Changing a nanobody against a molybdopterin synthase subunit

Our target was the molybdopterin synthase catalytic subunit of Thermosulfidibacter takaii: MITSVDRLIQEVTHSSDLDNLGMILIHKGIVRGKSRSGESIKALEVRCDPEKIEELEQQFSTHPGIEFVKVIVNTGKLQVGDEIMSIVVAGRFREDVIPTFQKLLELVKQNIEEKEIT

The starting nanobody, numbered sequentially along its chain, was: QVQLQESGGGLVQAGGSLRLSCAASEHITGISLLGWFRQAPGKEREFVAAISRNKGNTYYADSVKGRFTISRDNAKRTQYLQMSSLKPEDTAVYYCAAALYFSSPYDEGEYDYWGQGTQVTVSS

Here is the predicted structure of the unmutated complex.
């Protein structure tokens, strides 16, 4: 399943103070057909601790200049082309949003286990 | 597949109280809206209450406002519907629901996951 970008953007605008909403960043992780080493991938097994993901979401939601944070992780056996995750960070200025987004993405990836099935 | 499961339904006398619970068979990240709907015999399913996940805003049908309270326990990933001052008109099957996106809390078409329902019967 691939989540809707349009509906994510709509949710951000409904949940945010528009005076403080100048940027929305959306990351979608997708299962590639090839590994980093060039091997064909048939499927990807994804696991995470959902409580840790929600903690990260909450922590980053309180960051200065941030209006909205949402993290979706799809677990189980995923096919090539399936969505692994979506990360949404929105806020007032790019200097608030971009570093927050980069750090959140890093921490989310550290808390997701991925096993390529070749 | 993710399944929602209601519990806490039953028979109660008018003026009484019940607390409904809803739990998911597995954790779903990114749920934005949790809701309750009900369906009385011979009627269409109708909105009862909803709570947004991020800010905890609550929404109620006019017919239950002031008598029902929706809440959630973040640690247990469970939502609750506290029903007080129950009336015979509240007799229905109650369904919990969850949505990936926050949009209209009142529209059942916006909810992605549904429970099987639990019967609430209010006798006079």
């Amino acid at each position: 399943m691939i989540t809707s970008v349009d509906r994510l953007i709509q949710e951000v605008t409904h949940s945010s103070d528009l005076d403080n909403l100048g940027m929305i960043l959306i990351h979608k992780g997708i299962v590639r057909g090839k590994s980093r080493s060039g091997e064909s991938i048939k499927a990807l097994e994804v696991r995470c601790d959902p409580e840790k993901i929600e903690e990260l979401e909450q922590q980053f939601s309180t960051h200065p200049g941030i209006e909205f944070v949402k993290v979706i992780v799809n677990t189980g056996k995923l096919q090539v082309g399936d969505e692994i995750m979506s990360i949404v960070v929105a806020g007032r200025f790019r200097e608030d949003v971009i570093p927050t987004f980069q750090k959140l993405l890093e921490l989310v990836k550290q808390n997701i286990e991925e096993k390529e099935i070749t | 597949q993710v399944q929602l499961q209601e519990s806490g339904g039953g028979l109660v006398q008018a003026g009484g109280s019940l607390r409904l619970s809803c739990a998911a068979s597995e954790h779903i990240t990114g749920i934005s809206l949790l809701g309750w709907f009900r369906q009385a015999p011979g009627k269409e399913r109708e909105f009862v209450a909803a709570i947004s996940r991020n800010k905890g805003n609550t929404y109620y049908a006019d017919s239950v406002k002031g008598r029902f309270t929706i809440s959630r326990d973040n640690a247990k990933r469970t939502q609750y519907l506290q029903m007080s001052s129950l009336k015979p008109e509240d007799t229905a099957v109650y369904y919990c629901a969850a949505a990936l996106y926050f949009s209209s809390p009142y529209d059942e078409g916006e909810y992605d996951y549904w429970g099987q329902g639990t019967q609430v019967t209010v006798s006079s």

Every structure and outcome here came from computation, and none was measured in an experiment.

We began with T29S, N54S and Y101F together. In the binder's CDR1, T29 lay against target P50 and hydrogen-bonded to the V73 backbone. N54, in CDR2, grazed target F68 and V69, while Y101, in CDR3, rested on target R7 and L8 and bonded to the S4 backbone. In this binder, the changes reduced predicted binding. The mutant had no reliable pose, and we could not blame any single change.

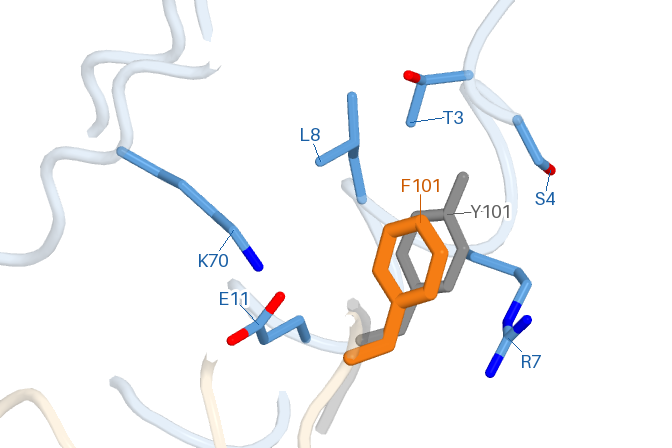
Y101F near target S4, R7 and L8, with the old side chain gray, the new one orange and target residues blue. Throughout, dashed lines are the polar contacts of just the one model drawn; a bond that most other predictions lack is treated as absent in the text.

Still on the starting design, N54Q lengthened the CDR2 side chain that brushed target F68 and V69. Carrying it, the binder was predicted to bind better. Q54 hydrogen-bonded to target E57, and binder T29 gained contact with target I53. The extra methylene probably brought the amide within reach of the acid. This mutant became the parent, the design on which further changes were made.

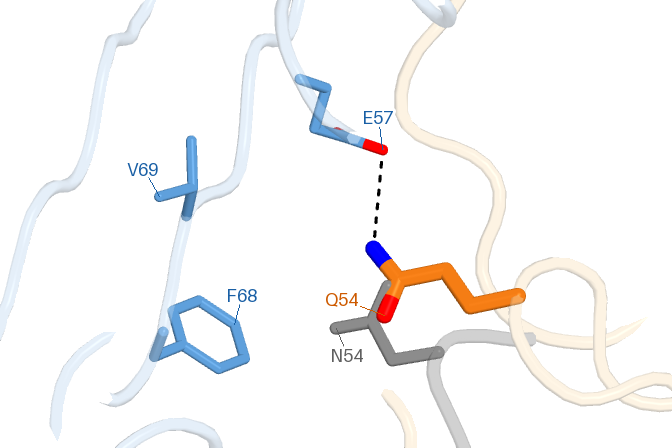
N54Q beside target E57, F68 and V69.

I28V shortened a CDR1 residue that hardly met target M1. The mutant was comparable to the parent in predicted binding. V28 only skimmed target E54, so neither side chain seemed to contribute much. We kept the parent.

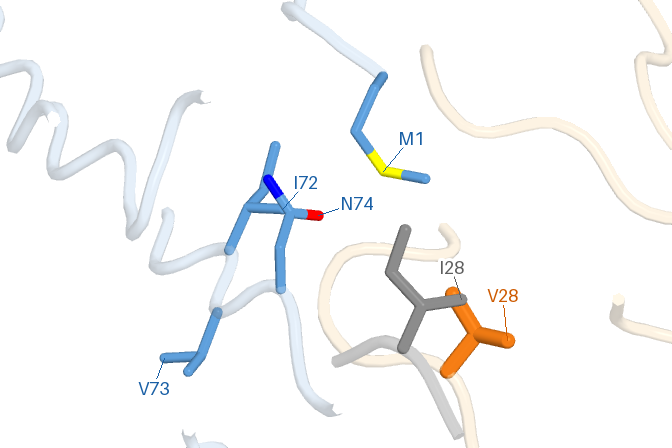
I28V with target M1, I72, V73 and N74.

R53L replaced the CDR2 arginine that formed salt bridges with target E54 and E57. It was predicted to lower affinity. Leucine made no lasting contact, and binder Q54 lost its bond to target E57. A short, uncharged side chain presumably had little to offer this acidic helix, and R53 stayed.

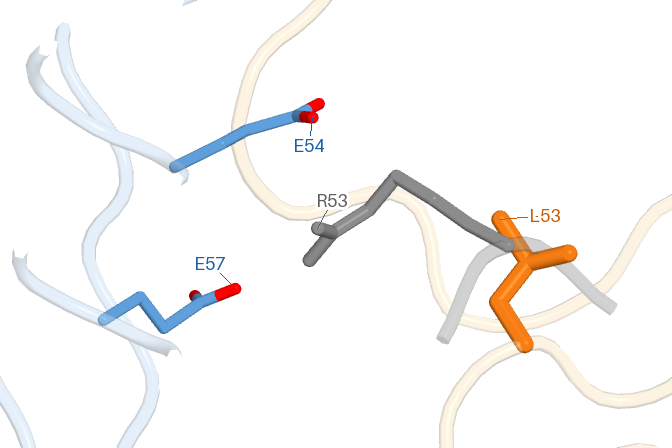
R53L facing target E54 and E57.

Y101I exchanged the CDR3 tyrosine that lay on target S4, R7 and L8 and bonded to the S4 backbone. The modelled interaction was undermined, and the change was dropped. No dependable pose emerged. Branched isoleucine has neither a flat ring nor a polar group, and either might have mattered.

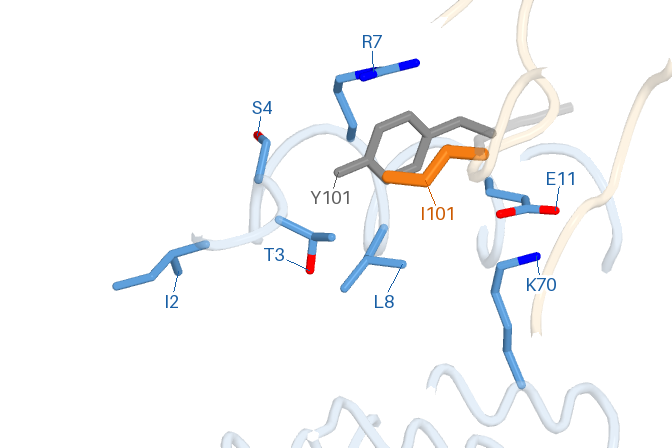
Y101I among target S4, R7, L8 and E11.

S52N altered a CDR2 serine with no persistent target contact. This change boosted predicted binding. N52 made no steady contact either, but the backbone of binder G30 gained a hydrogen bond to that of target V71. The effect may have been indirect, through loop positioning. This mutant became the parent.

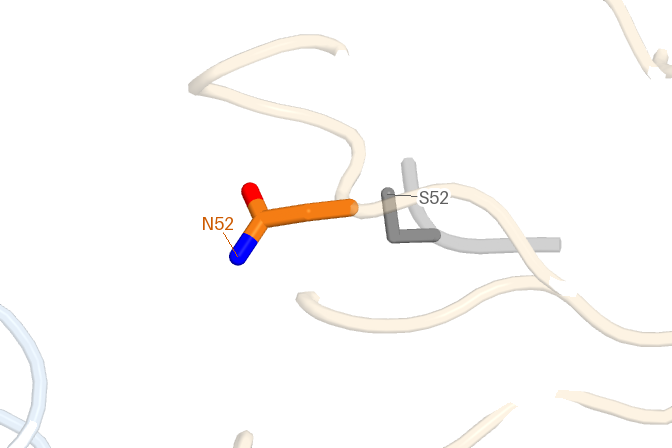
S52N, with no target residue near enough to be drawn.

R53K swapped one positive side chain for another, where arginine now leaned on target E54 and paired with E57. Carrying it, the binder was greatly impaired in predicted binding. Lysine paired with E54 alone. Binder Q54 also lost target E57, framework R77 lost P50, and L100 lost I72. Charge alone was apparently insufficient, and arginine's reach and broad guanidinium group likely helped seat the binder. We kept R53.

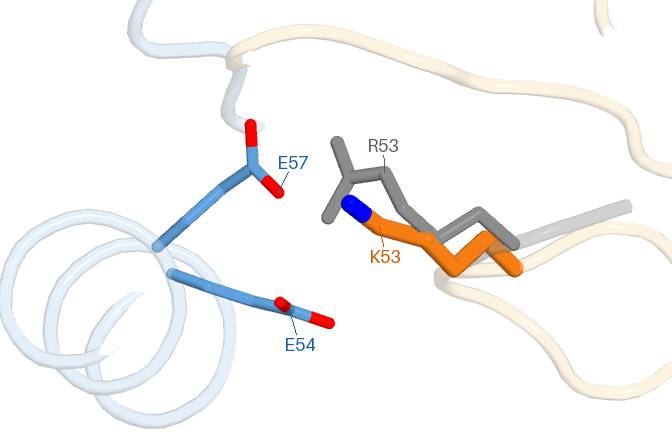
R53K facing target E54 and E57.

Next came S32G, Y101H and S103L together. In CDR1, S32 hydrogen-bonded to target E11 and K70. In CDR3, Y101 rested on target R7 and L8 and bonded to the S4 backbone, while S103 just grazed R7. The mutant was a stronger predicted binder and became the parent.

G32 gave up the serine's bonds. H101 stayed on target R7 and L8 and traded the S4 bond for one to E11, while L103 spread over R7, Q10 and E11. Elsewhere, binder H27 gained packing and a hydrogen bond with target E54, and N52 bonded to S15. Binder R53 lost its packing on E54, and Q54 its bonds to E57 and the V69 backbone. Better coverage of the target's first helix may have outweighed those losses, though no change could be credited alone.

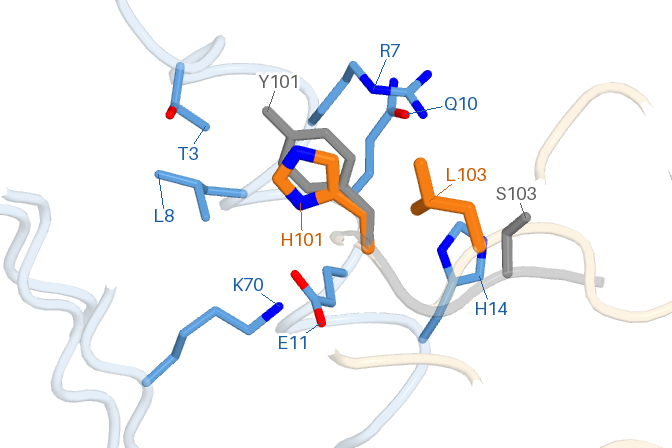
Y101H and S103L along target R7, L8, Q10 and E11.

L100N replaced the CDR3 leucine that packed against target I72 and hydrogen-bonded through its backbone to K70. It was predicted to lower affinity sharply, and we dropped it. The mutant had no trustworthy pose. Asparagine is close to leucine in size, so its polarity was the likely problem beside hydrophobic I72.

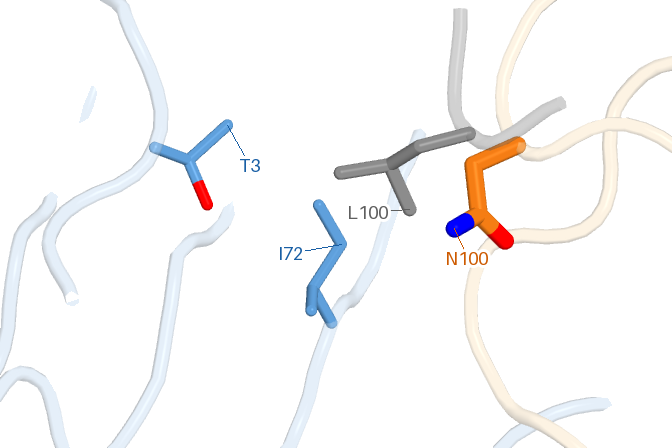
L100N near target T3 and I72.

H27K, I31D and H101R then introduced charges together. In CDR1, H27 lay on target P50 and E54, bonding to the latter, and I31 brushed K70. H101 rested on target R7 and L8 and bonded to E11. The modelled interaction was severely undermined, with no convincing pose. An arginine near target R7 might have been repelled, but the changes could not be separated. The parent stood.

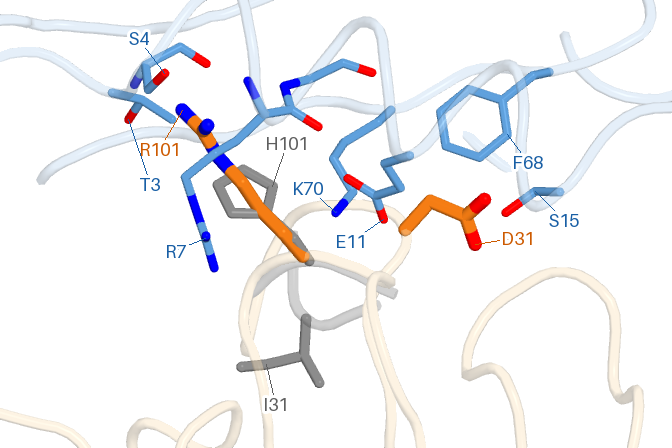
H101R and I31D, overlaid on the parent's pose, near target R7, L8, E11 and K70.

L103I moved the branch point of the CDR3 side chain covering target R7, Q10 and E11. It left predicted binding about the same. Isoleucine kept R7 and Q10, lost E11, and bonded through its backbone to target H14. Either aliphatic shape seemed to suit this surface, and we retained leucine.

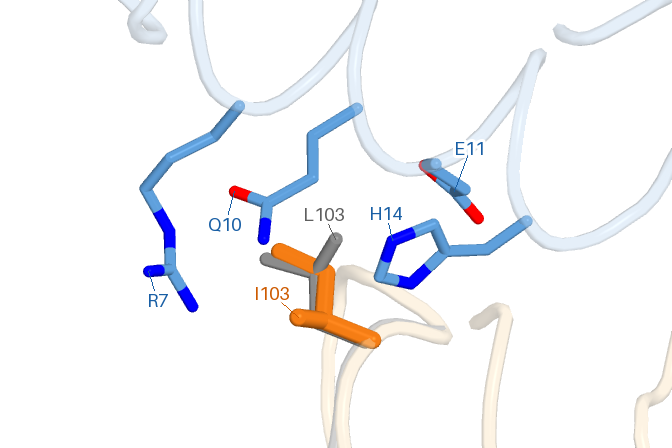
L103I beside target R7, Q10, E11 and H14.

H27M replaced the CDR1 histidine that sat on target P50 and E54 and hydrogen-bonded to E54. Carrying it, the binder was essentially unchanged in predicted binding. Methionine lost that bond but lay across target P50, E51 and E54, suggesting that packing could stand in for it. H27 stayed.

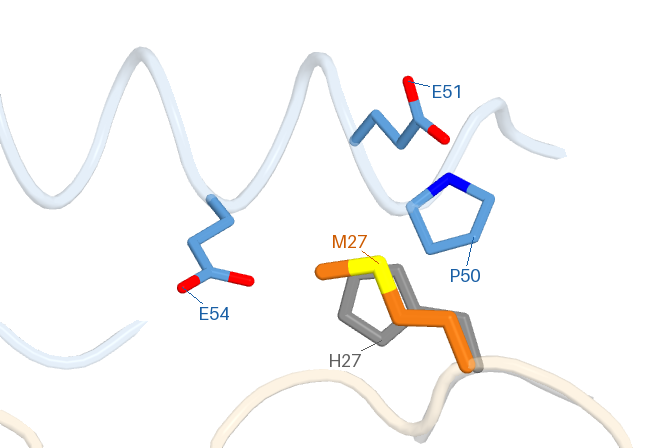
H27M beside target P50, E51 and E54.

G32Q, F102Y and L103W enlarged residues in CDR1 and CDR3. G32 barely reached target E11 and K70. F102 packed against target E11 and H14, with a backbone bond to E11, and L103 covered R7, Q10 and E11. The mutant was a far weaker predicted binder and was set aside. It had no credible pose. Crowding around target E11 was plausible, though we could not tell which change mattered.

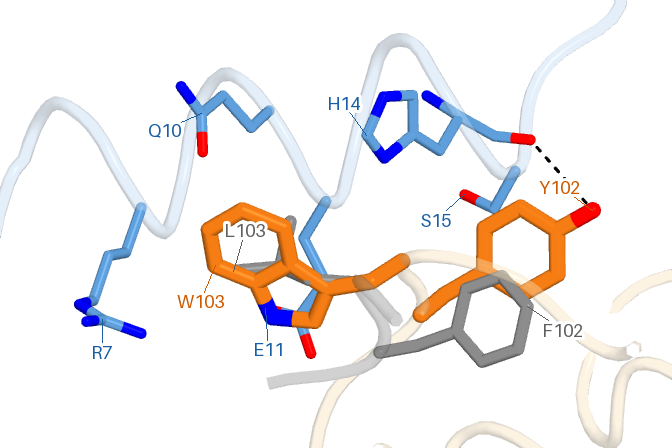
L103W and F102Y along target R7, Q10, E11 and H14.

L33A trimmed a CDR1 leucine that made no lasting target contact. It was predicted to roughly preserve affinity. Alanine likewise stayed clear of the target, which probably explained the tolerance. Binder H27 picked up target E51 and Q54 bonded to the V69 backbone, without evident benefit. We kept the parent.

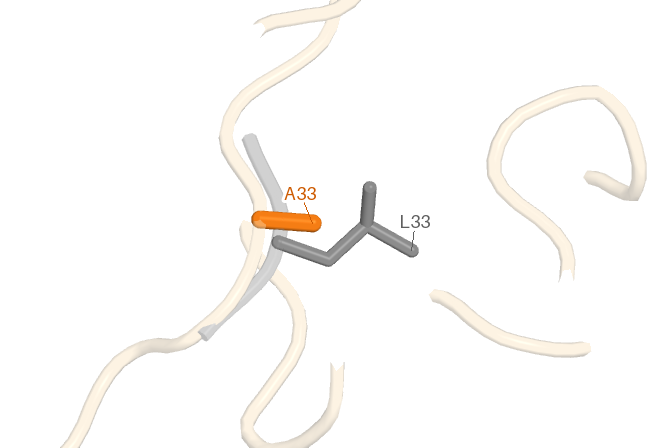
L33A, with no target residue within drawing range.

G30E added a side chain to the CDR1 glycine whose backbone hydrogen-bonded to target K70 and the V71 backbone. The modelled interaction was weakened. E30 kept the K70 bond and packed against I72, but lost V71. Binder T29 lost target I53 and V73, and K55 lost S15, although Q54 gained K70 and F102 gained S15. Glycine probably let the loop lie close along the target strand, and it stayed.

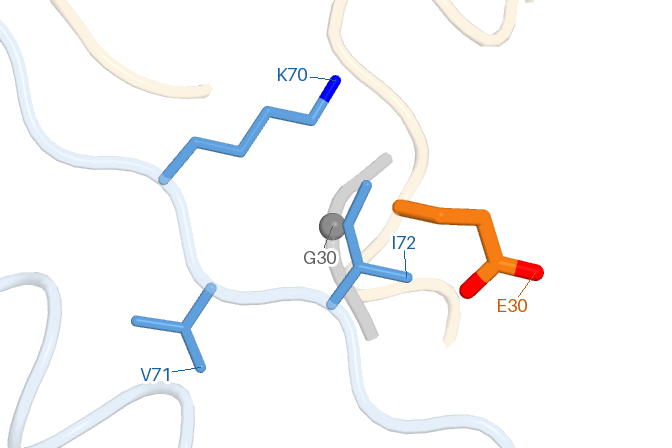
G30E beside target K70, V71 and I72.

L100S put a small polar residue in place of the CDR3 leucine that rested on target I72 and bonded through its backbone to K70. This greatly reduced predicted binding, and no reliable pose remained. Serine, like asparagine, could in principle have made the backbone bond, so both results pointed to the hydrophobic side chain. We kept L100.

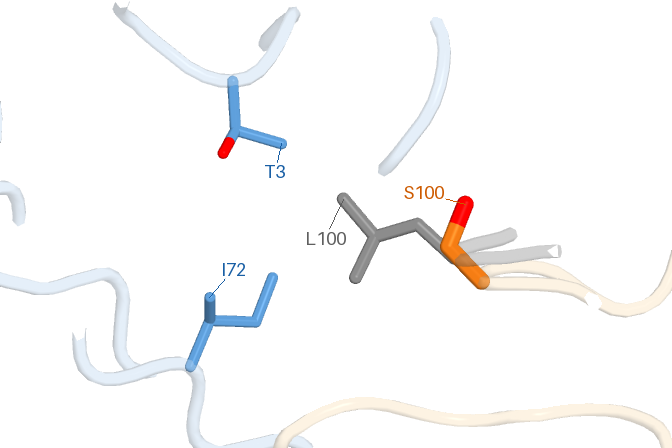
L100S near target T3 and I72.

The best design therefore carried S32G, S52N, N54Q, Y101H and S103L. It had a confidently modelled interface and was predicted to bind far better than the start. Its sequence was: QVQLQESGGGLVQAGGSLRLSCAASEHITGIGLLGWFRQAPGKEREFVAAINRQKGNTYYADSVKGRFTISRDNAKRTQYLQMSSLKPEDTAVYYCAAALHFLSPYDEGEYDYWGQGTQVTVSS

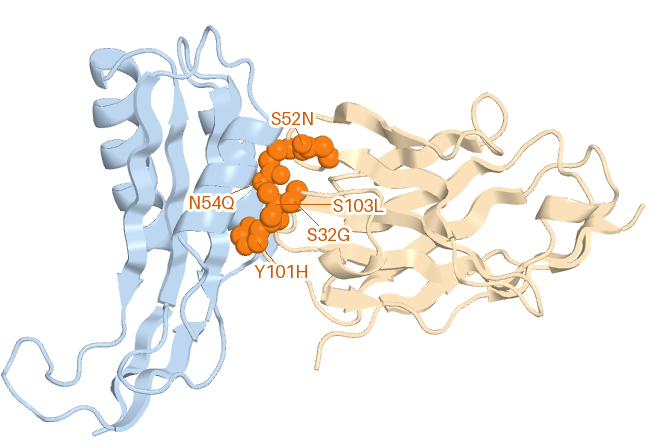
The final complex, with the target pale blue, the binder pale orange and side chains differing from the start as orange spheres.

So what did this target want? Along its strand from K70 to V73, the predictions favored close backbone pairing through binder G30, with T29 alongside and hydrophobic L100 against target I72. At target E54 and E57 they favored arginine at binder position 53, with glutamine preferred to asparagine at 54. Asparagine also beat serine at 52. Salt bridges from binder K55, R77 and E110 to target E67, E51 and R7, respectively, were present but untested.

On the target's first helix, the favored arrangement was binder H101, a polar ring, next to aromatic F102 and leucine or isoleucine at 103, with glycine at 32, although these residues were mostly judged in combination. Binder positions 27, 28 and 33 accepted the substitutions tried singly. The predictions argued against polar residues at 100, leucine or lysine at 53, glutamate at 30 and isoleucine at 101, and against the combinations that added charge or bulk across CDR1 and CDR3.